Client: This site on putative aminotransferase A from Bacillota mixes aromatic rings with charged side chains and exposed loop backbone. How can a binder cover the greasy parts while satisfying the polar groups?

The target sequence is: MTSDLSVYETNMNLLYDKLTALGFEVERPGGTFYIFPKALEEDANAFCMKAREFDLLLVPSDSFGVKGYVRLAYCIDTEKVKRSLPALEKLAAAYRK

The starting minibinder, of 93 residues, is: DDELEEFLEKLRDALEKILAKELKKFKKKGDPEEALEDAKSDFKKVLKKFKNEVEEEFEDEDEDEIDYYIKLLYLVAEDAFAQFKFYLRILSR

Co-folded model of the target and the binder:
């Protein structure tokens, strides 16, 4: 078993670059697997429900008593990362206007 | 390895419970340094427990494989702690 840290870093960079290109407010994460963009509406739970329509499974920060953010954890699975990129485009488009 | 994934999932769950508990306590007491130290202490206890369980459950594996599994436990814990610090900062605004 070998380390796949470079794969995880590449996947995280793909997600970060896509999220920033789509206009999400997001910080580059301090860890390996999680990224925390701000939801595109005030209610992060509602945003997560909308994301499910595009097959995106997000965890709202409300689960931890924090408002307004969501967690993506796709970096461990390259195929999920690849599928998430066009889904994020559709999700962001739903909120433009 | 399904068995390793199960250990990582259990670790995630345990750490997320600590995060929720410590963020709730921070919202009541307002002391971010105390919250960080309490979370670090609880994380260390959980990591030690899971490290011991990995060493016991996979004792028939070679040493390099066990070391890799333990490294994954630490990476999961680092992510959970980074999540904690991010949420703590949001709550402190």
């Amino acid at each position: 078993m070998t380390s796949d840290l470079s794969v995880y870093e590449t996947n995280m960079n793909l997600l970060y670059d896509k999220l920033t290109a789509l206009g999400f407010e997001v910080e580059r994460p301090g860890g390996t697997f999680y990224i925390f963009p701000k939801a595109l509406e005030e209610d992060a739970n509602a945003f997560c429900m909308k994301a499910r329509e595009f097959d995106l499974l997000l965890v709202p920060s409300d689960s931890f008593g924090v408002k307004g953010y969501v967690r993506l954890a796709y970096c461990i699975d390259t195929e999920k990362v690849k599928r998430s990129l066009p889904a994020l485009e559709k999700l962001a488009a739903a909120y433009r206007k | 390895d399904d068995e390793l994934e199960e250990f990582l999932e259990k670790l995630r769950d345990a750490l997320e419970k600590i995060l929720a508990k410590e963020l709730k306590k921070f919202k009541k007491k307002g002391d971010p340094e105390e919250a960080l130290e309490d979370a670090k202490s609880d994380f260390k206890k959980v990591l030690k427990k899971f490290k011991n369980e990995v060493e016991e459950e996979f004792e028939d594996e070679d040493e390099d494989e066990i070391d890799y599994y333990i490294k994954l436990l630490y990476l999961v814990a680092e992510d959970a702690f980074a999540q904690f610090k991010f949420y703590l900062r949001i709550l402190s605004r």

Consultant: It has to balance packing against the cost of stripping water from polar atoms. Every structure and binding effect here comes from computation, not experiment. I label target residues as such; the rest are the binder's.

Client: What does p.Glu16Lys/p.Leu23Met do?

Consultant: In helix 1, Glu16 lies against target Phe64 and forms a salt bridge with target Arg71, while Leu23 grazes target Phe64 and Val66. The variant is predicted to bind much more weakly. No reliable pose emerges, so charge repulsion is only a possible cause.

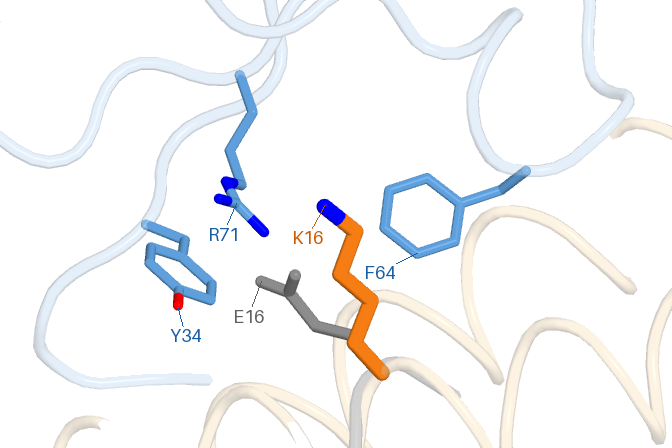
The p.Glu16Lys substitution is overlaid on the parent pose near target Tyr34, Phe64 and Arg71, with the old side chain gray, the new orange and target residues blue. These views use one predicted model apiece and draw its polar contacts as dashes; the text follows the consensus of the predictions, so the two can differ.

Client: And p.Glu65Arg/p.Ile90Met?

Consultant: In helix 3, Glu65 brushes target Met1, and Ile90 rests on target Val66 and Tyr69. This pair is predicted to bind far more weakly. Arg65 finds no lasting partner and Met90 keeps the same neighbors, so the contacts leave the loss unexplained.

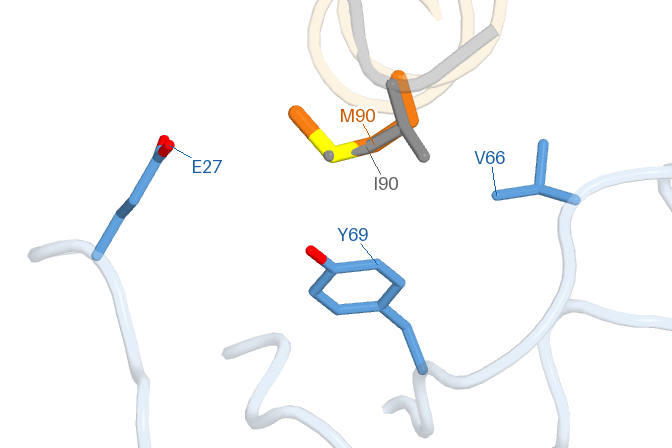
The p.Ile90Met substitution is shown with target Glu27, Val66 and Tyr69.

Client: What about p.Tyr68Glu?

Consultant: Tyr68, in helix 3, leans on target Met1. The variant is predicted to bind more tightly and becomes the parent sequence. Glu68 hydrogen-bonds to the side chain and backbone of target Ser3, while Leu8 and Leu72 now cover target Met1. A carboxylate probably suits these exposed donors better than a ring does.

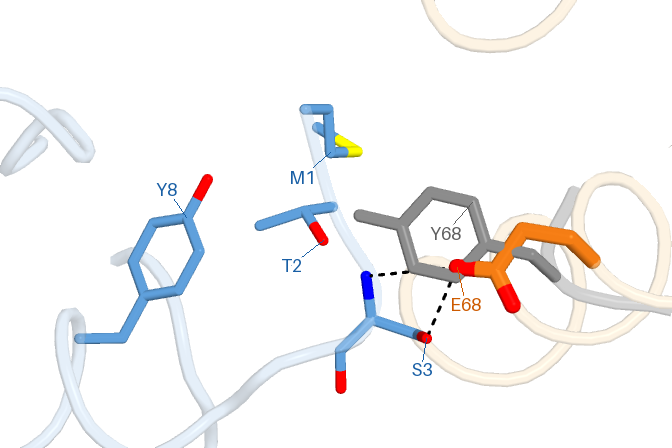
The p.Tyr68Glu substitution is shown with target Met1, Thr2 and Ser3.

Client: How does p.Arg89Glu/p.Leu91Val fare?

Consultant: Late in helix 3, Arg89 pairs with target Glu27 and Leu91 contacts target Val66. The prediction is that it binds much more weakly, with no dependable pose. Putting an acid opposite an acid may hurt, but so may shortening the leucine.

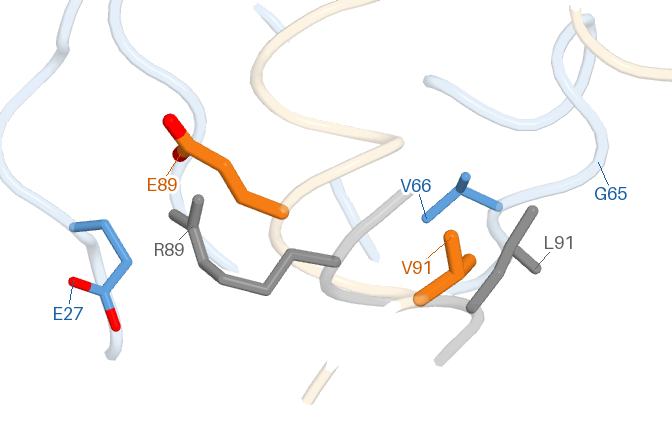
The p.Arg89Glu/p.Leu91Val substitutions appear beside target Glu27, Gly65 and Val66.

Client: What happens with p.Leu23Tyr?

Consultant: Leu23 only just reaches target Phe64 and Val66. With tyrosine, the design is predicted to bind far more weakly. Tyr23 settles against target Phe64, but Glu16 and Leu19 lose their packing there, suggesting that the bulky ring displaces its neighbors.

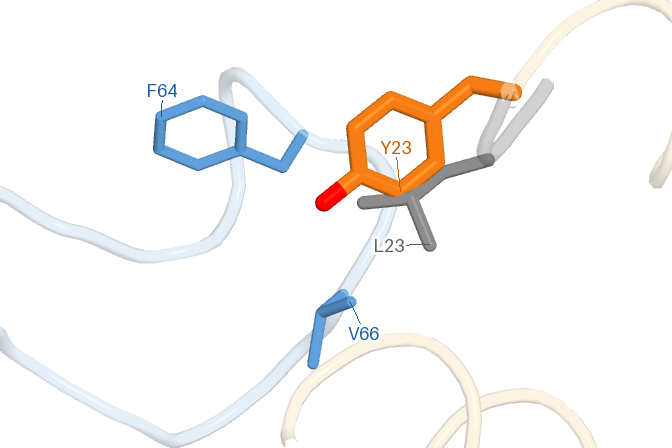
The p.Leu23Tyr substitution appears beside target Phe64 and Val66.

Client: And p.Ala82His/p.Gln83Phe?

Consultant: In helix 3, Ala82 sits against target Gly30, while Gln83 touches target Phe36 and hydrogen-bonds to target Arg71. This variant is predicted to bind much more weakly. The pose shifts, His82 has no stable contact, and Phe83 meets target Tyr34, Phe36 and Phe64 without the hydrogen bond. Either crowding at 82 or the lost polar partner could be responsible.

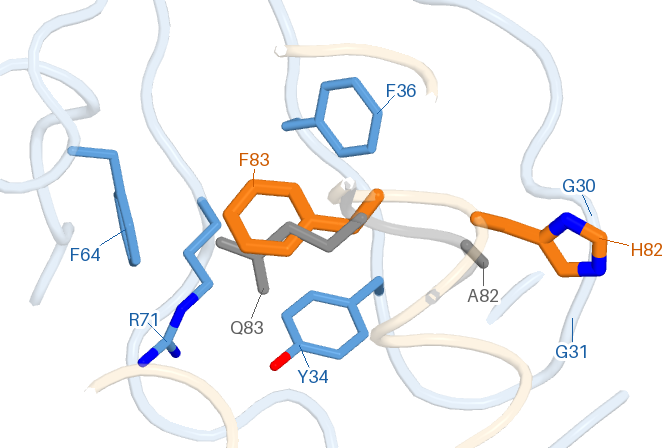
The p.Ala82His/p.Gln83Phe substitutions are shown with target Gly30, Tyr34, Phe36, Phe64 and Arg71.

Client: What does p.Glu16Lys do alone?

Consultant: It replaces the acid that contacts target Phe64 and Arg71, and the result is predicted to bind more weakly. Lys16 still lies against the ring but cannot form the salt bridge, so charge probably matters here.

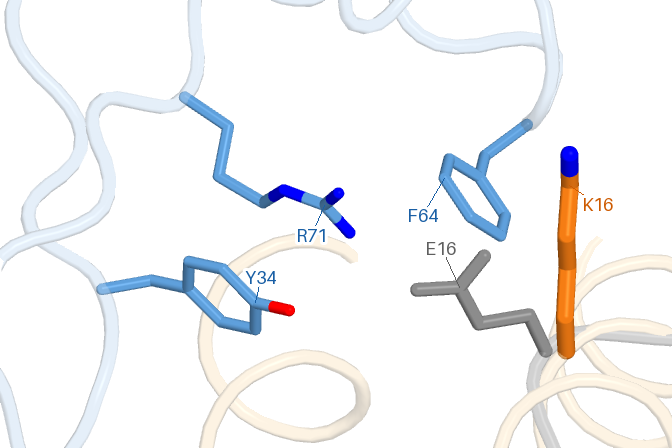
The p.Glu16Lys substitution is shown with target Tyr34, Phe64 and Arg71.

Client: How about p.Glu5Asp/p.Tyr87Met?

Consultant: Glu5, in helix 1, touches target Met1 and hydrogen-bonds to its backbone. Tyr87, in helix 3, nestles among target Phe36, Ser61, Phe64 and Val66. The variant is predicted to bind about as tightly, and the parent sequence stays. Asp5 scarcely reaches the target, while Met87 keeps the tyrosine's neighbors, hinting that a ring is optional there.

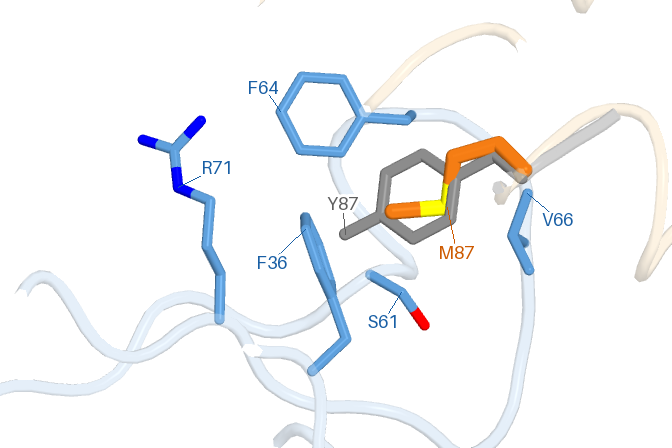
The p.Tyr87Met substitution appears among target Phe36, Ser61, Phe64 and Val66.

Client: And p.Asp79His?

Consultant: Asp79, in helix 3, lies along a loop and hydrogen-bonds to the backbone of target Thr32 and Phe33. With histidine, the design is predicted to bind more weakly. His79 keeps the backbone bond to target Phe33 but switches to the side chain of target Thr32. A compact carboxylate likely fits the backbone amides better.

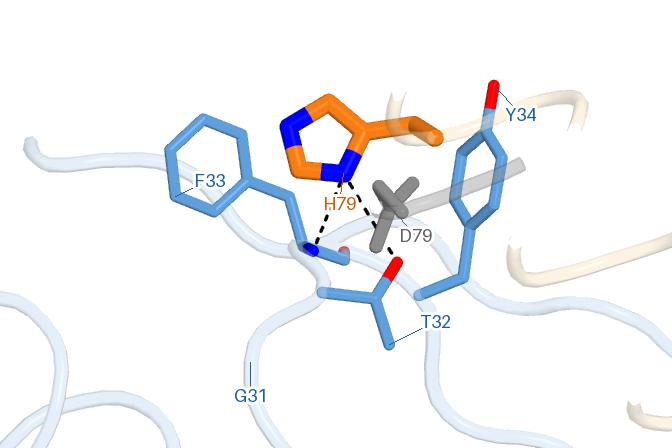
The p.Asp79His substitution is shown with target Gly31, Thr32, Phe33 and Tyr34.

Client: What comes of p.Gln83Glu?

Consultant: Gln83 rests on target Phe36 and hydrogen-bonds to target Arg71. This variant is predicted to bind more tightly and becomes the parent sequence. Glu83 keeps the packing and makes a salt bridge to that arginine, apparently adding charge attraction with little change in shape.

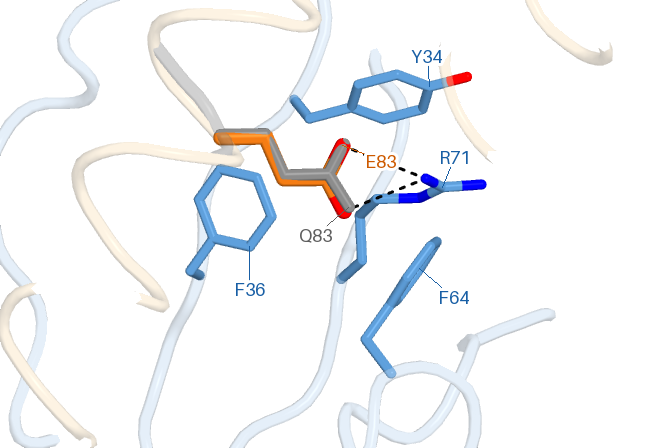
The p.Gln83Glu substitution is shown with target Tyr34, Phe36, Phe64 and Arg71.

Client: What about p.Leu23Met/p.Leu72Lys?

Consultant: Leu23 skims target Phe64, and Leu72, in helix 3, covers target Met1, Thr2 and Ser3. The pair is predicted to bind much more weakly. Met23 presses on target Phe64, Lys72 retains only target Met1, and Glu68 loses its bonds to target Ser3. A looser hold on the target's N-terminus is plausible, though neither substitution is isolated.

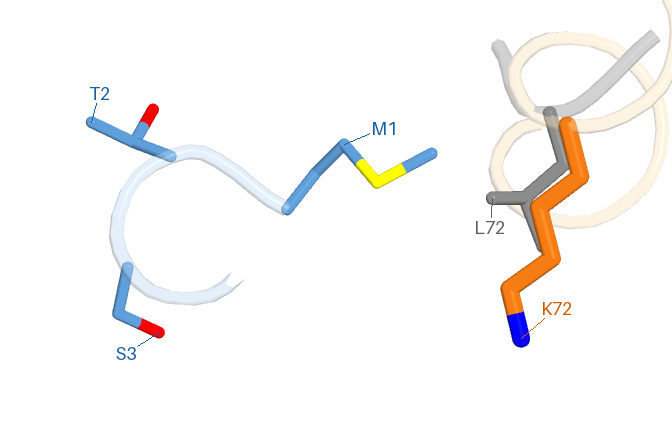
The p.Leu72Lys substitution appears beside target Met1, Thr2 and Ser3.

Client: And p.Glu83Asp?

Consultant: Glu83 contacts target Phe36 and pairs with target Arg71. With aspartate, the design is predicted to bind far more weakly. Asp83 keeps the ring contact but loses the salt bridge, presumably because it is one methylene too short.

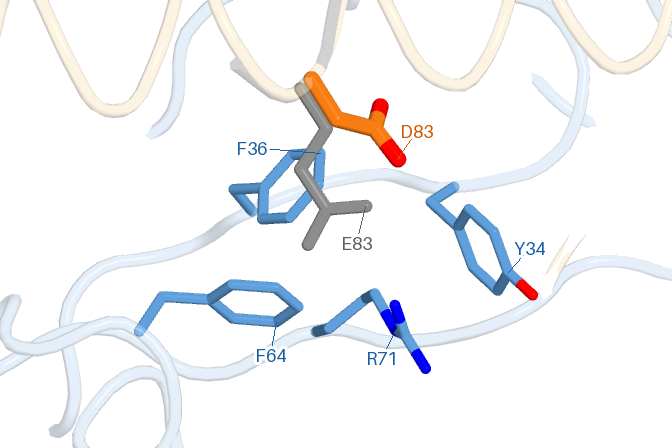
The p.Glu83Asp substitution is shown with target Tyr34, Phe36, Phe64 and Arg71.

Client: How does p.Asp79Met fare?

Consultant: Asp79 holds the backbone of target Thr32 and Phe33. The variant is predicted to bind much more weakly. Met79 lies against target Phe33 and Tyr34 without those hydrogen bonds, which likely leaves the loop's amides unsatisfied.

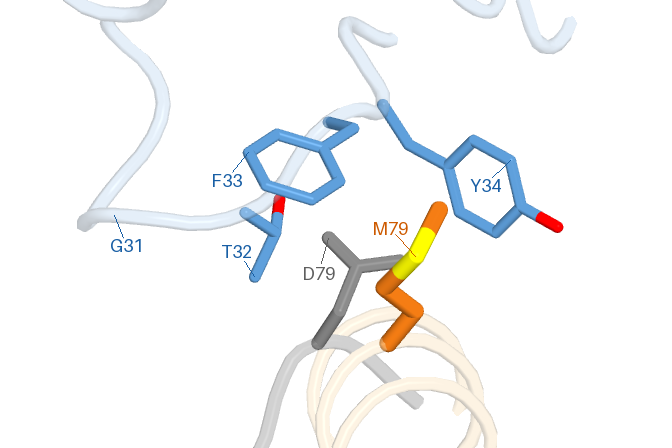
The p.Asp79Met substitution appears beside target Gly31, Thr32, Phe33 and Tyr34.

Client: What happens with p.Val76Ala/p.Glu83Asp?

Consultant: Val76, in helix 3, lightly touches target Met1 and Phe33, and Glu83 bridges to target Arg71. This combination is predicted to bind far more weakly. Ala76 only grazes target Phe33, and the salt bridge disappears. Since p.Glu83Asp alone causes a large predicted loss, the alanine's effect is unclear.

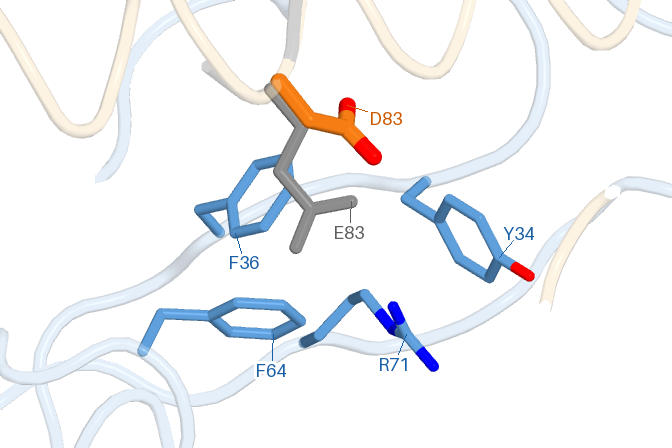
The p.Glu83Asp substitution appears among target Tyr34, Phe36, Phe64 and Arg71.

Client: And p.Ala20Arg/p.Leu75Ile?

Consultant: Ala20, in helix 1, hardly reaches target Phe64, while Leu75, in helix 3, contacts target Leu5 and Phe33. The variant is predicted to bind more tightly, and both substitutions enter the parent sequence. Arg20 lies along target Phe64 and hydrogen-bonds to the side chain and backbone of target Ser63. Ile75 adds target Ser3 and Thr32 to the earlier contacts. Arginine's reach, isoleucine's branching or both could account for the gain.

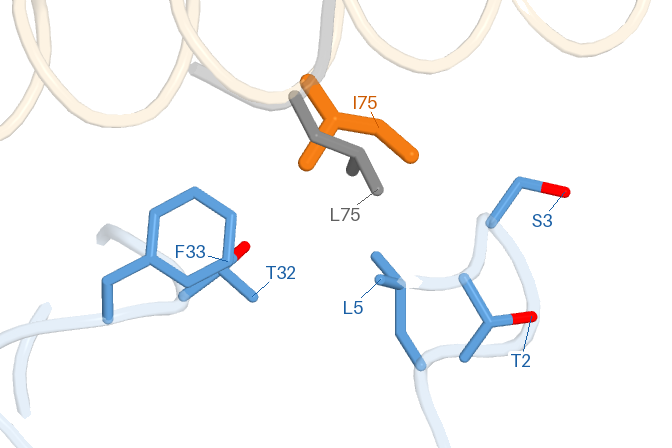
The p.Leu75Ile substitution is shown with target Ser3, Leu5, Thr32 and Phe33.

Client: What does p.Asp79Met do in this parent sequence?

Consultant: Asp79 still bonds to the backbone of target Thr32 and Phe33, and touches target Phe33 and Tyr34. The design is predicted to bind much more weakly. Met79 preserves the packing but not the bonds, again suggesting that nonpolar contact cannot replace them.

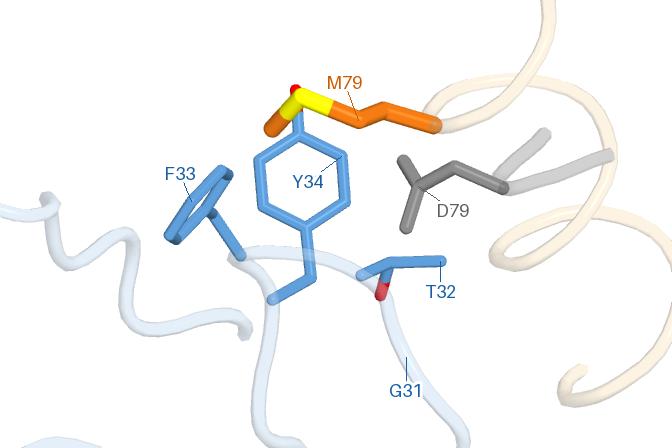
The p.Asp79Met substitution is shown with target Gly31, Thr32, Phe33 and Tyr34.

Client: Which design comes out best overall?

Consultant: It carries p.Ala20Arg/p.Tyr68Glu/p.Leu75Ile/p.Gln83Glu and is predicted to bind much more tightly than the start. Its sequence is: DDELEEFLEKLRDALEKILRKELKKFKKKGDPEEALEDAKSDFKKVLKKFKNEVEEEFEDEDEDEIDEYIKLLYIVAEDAFAEFKFYLRILSR

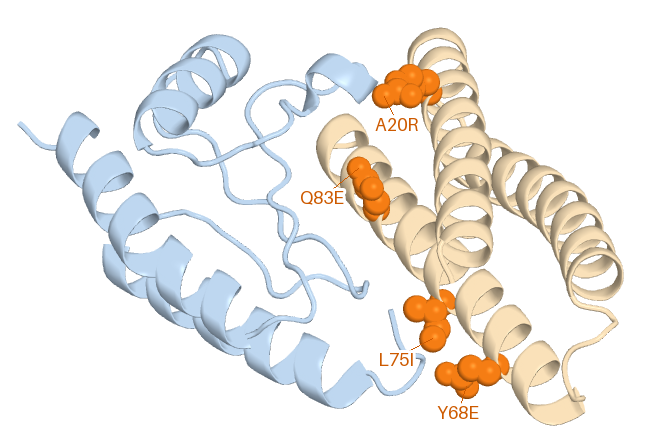
The final complex shows the target in pale blue and the binder in pale orange, with substituted side chains as orange spheres.

Client: So what does this target want from a binder?

Consultant: The predictions favor precisely placed acids: Asp79 at the backbone of target Thr32 and Phe33, Glu68 at target Ser3, and Glu16 and Glu83 at target Arg71. Nonpolar packing surrounds them, with Leu72 on the target's N-terminus, Leu19 on target Phe64, and Phe86, Tyr87 and Ile90 across target Phe36, Val66 and Tyr69. Methionine appears tolerated at 87, and Arg20 and Ile75 are favored as a pair.

They disfavor reversing the charge at 16, shortening the acid at 83, putting tyrosine at 23, and trading the backbone hydrogen bonds at 79 for a greasy side chain.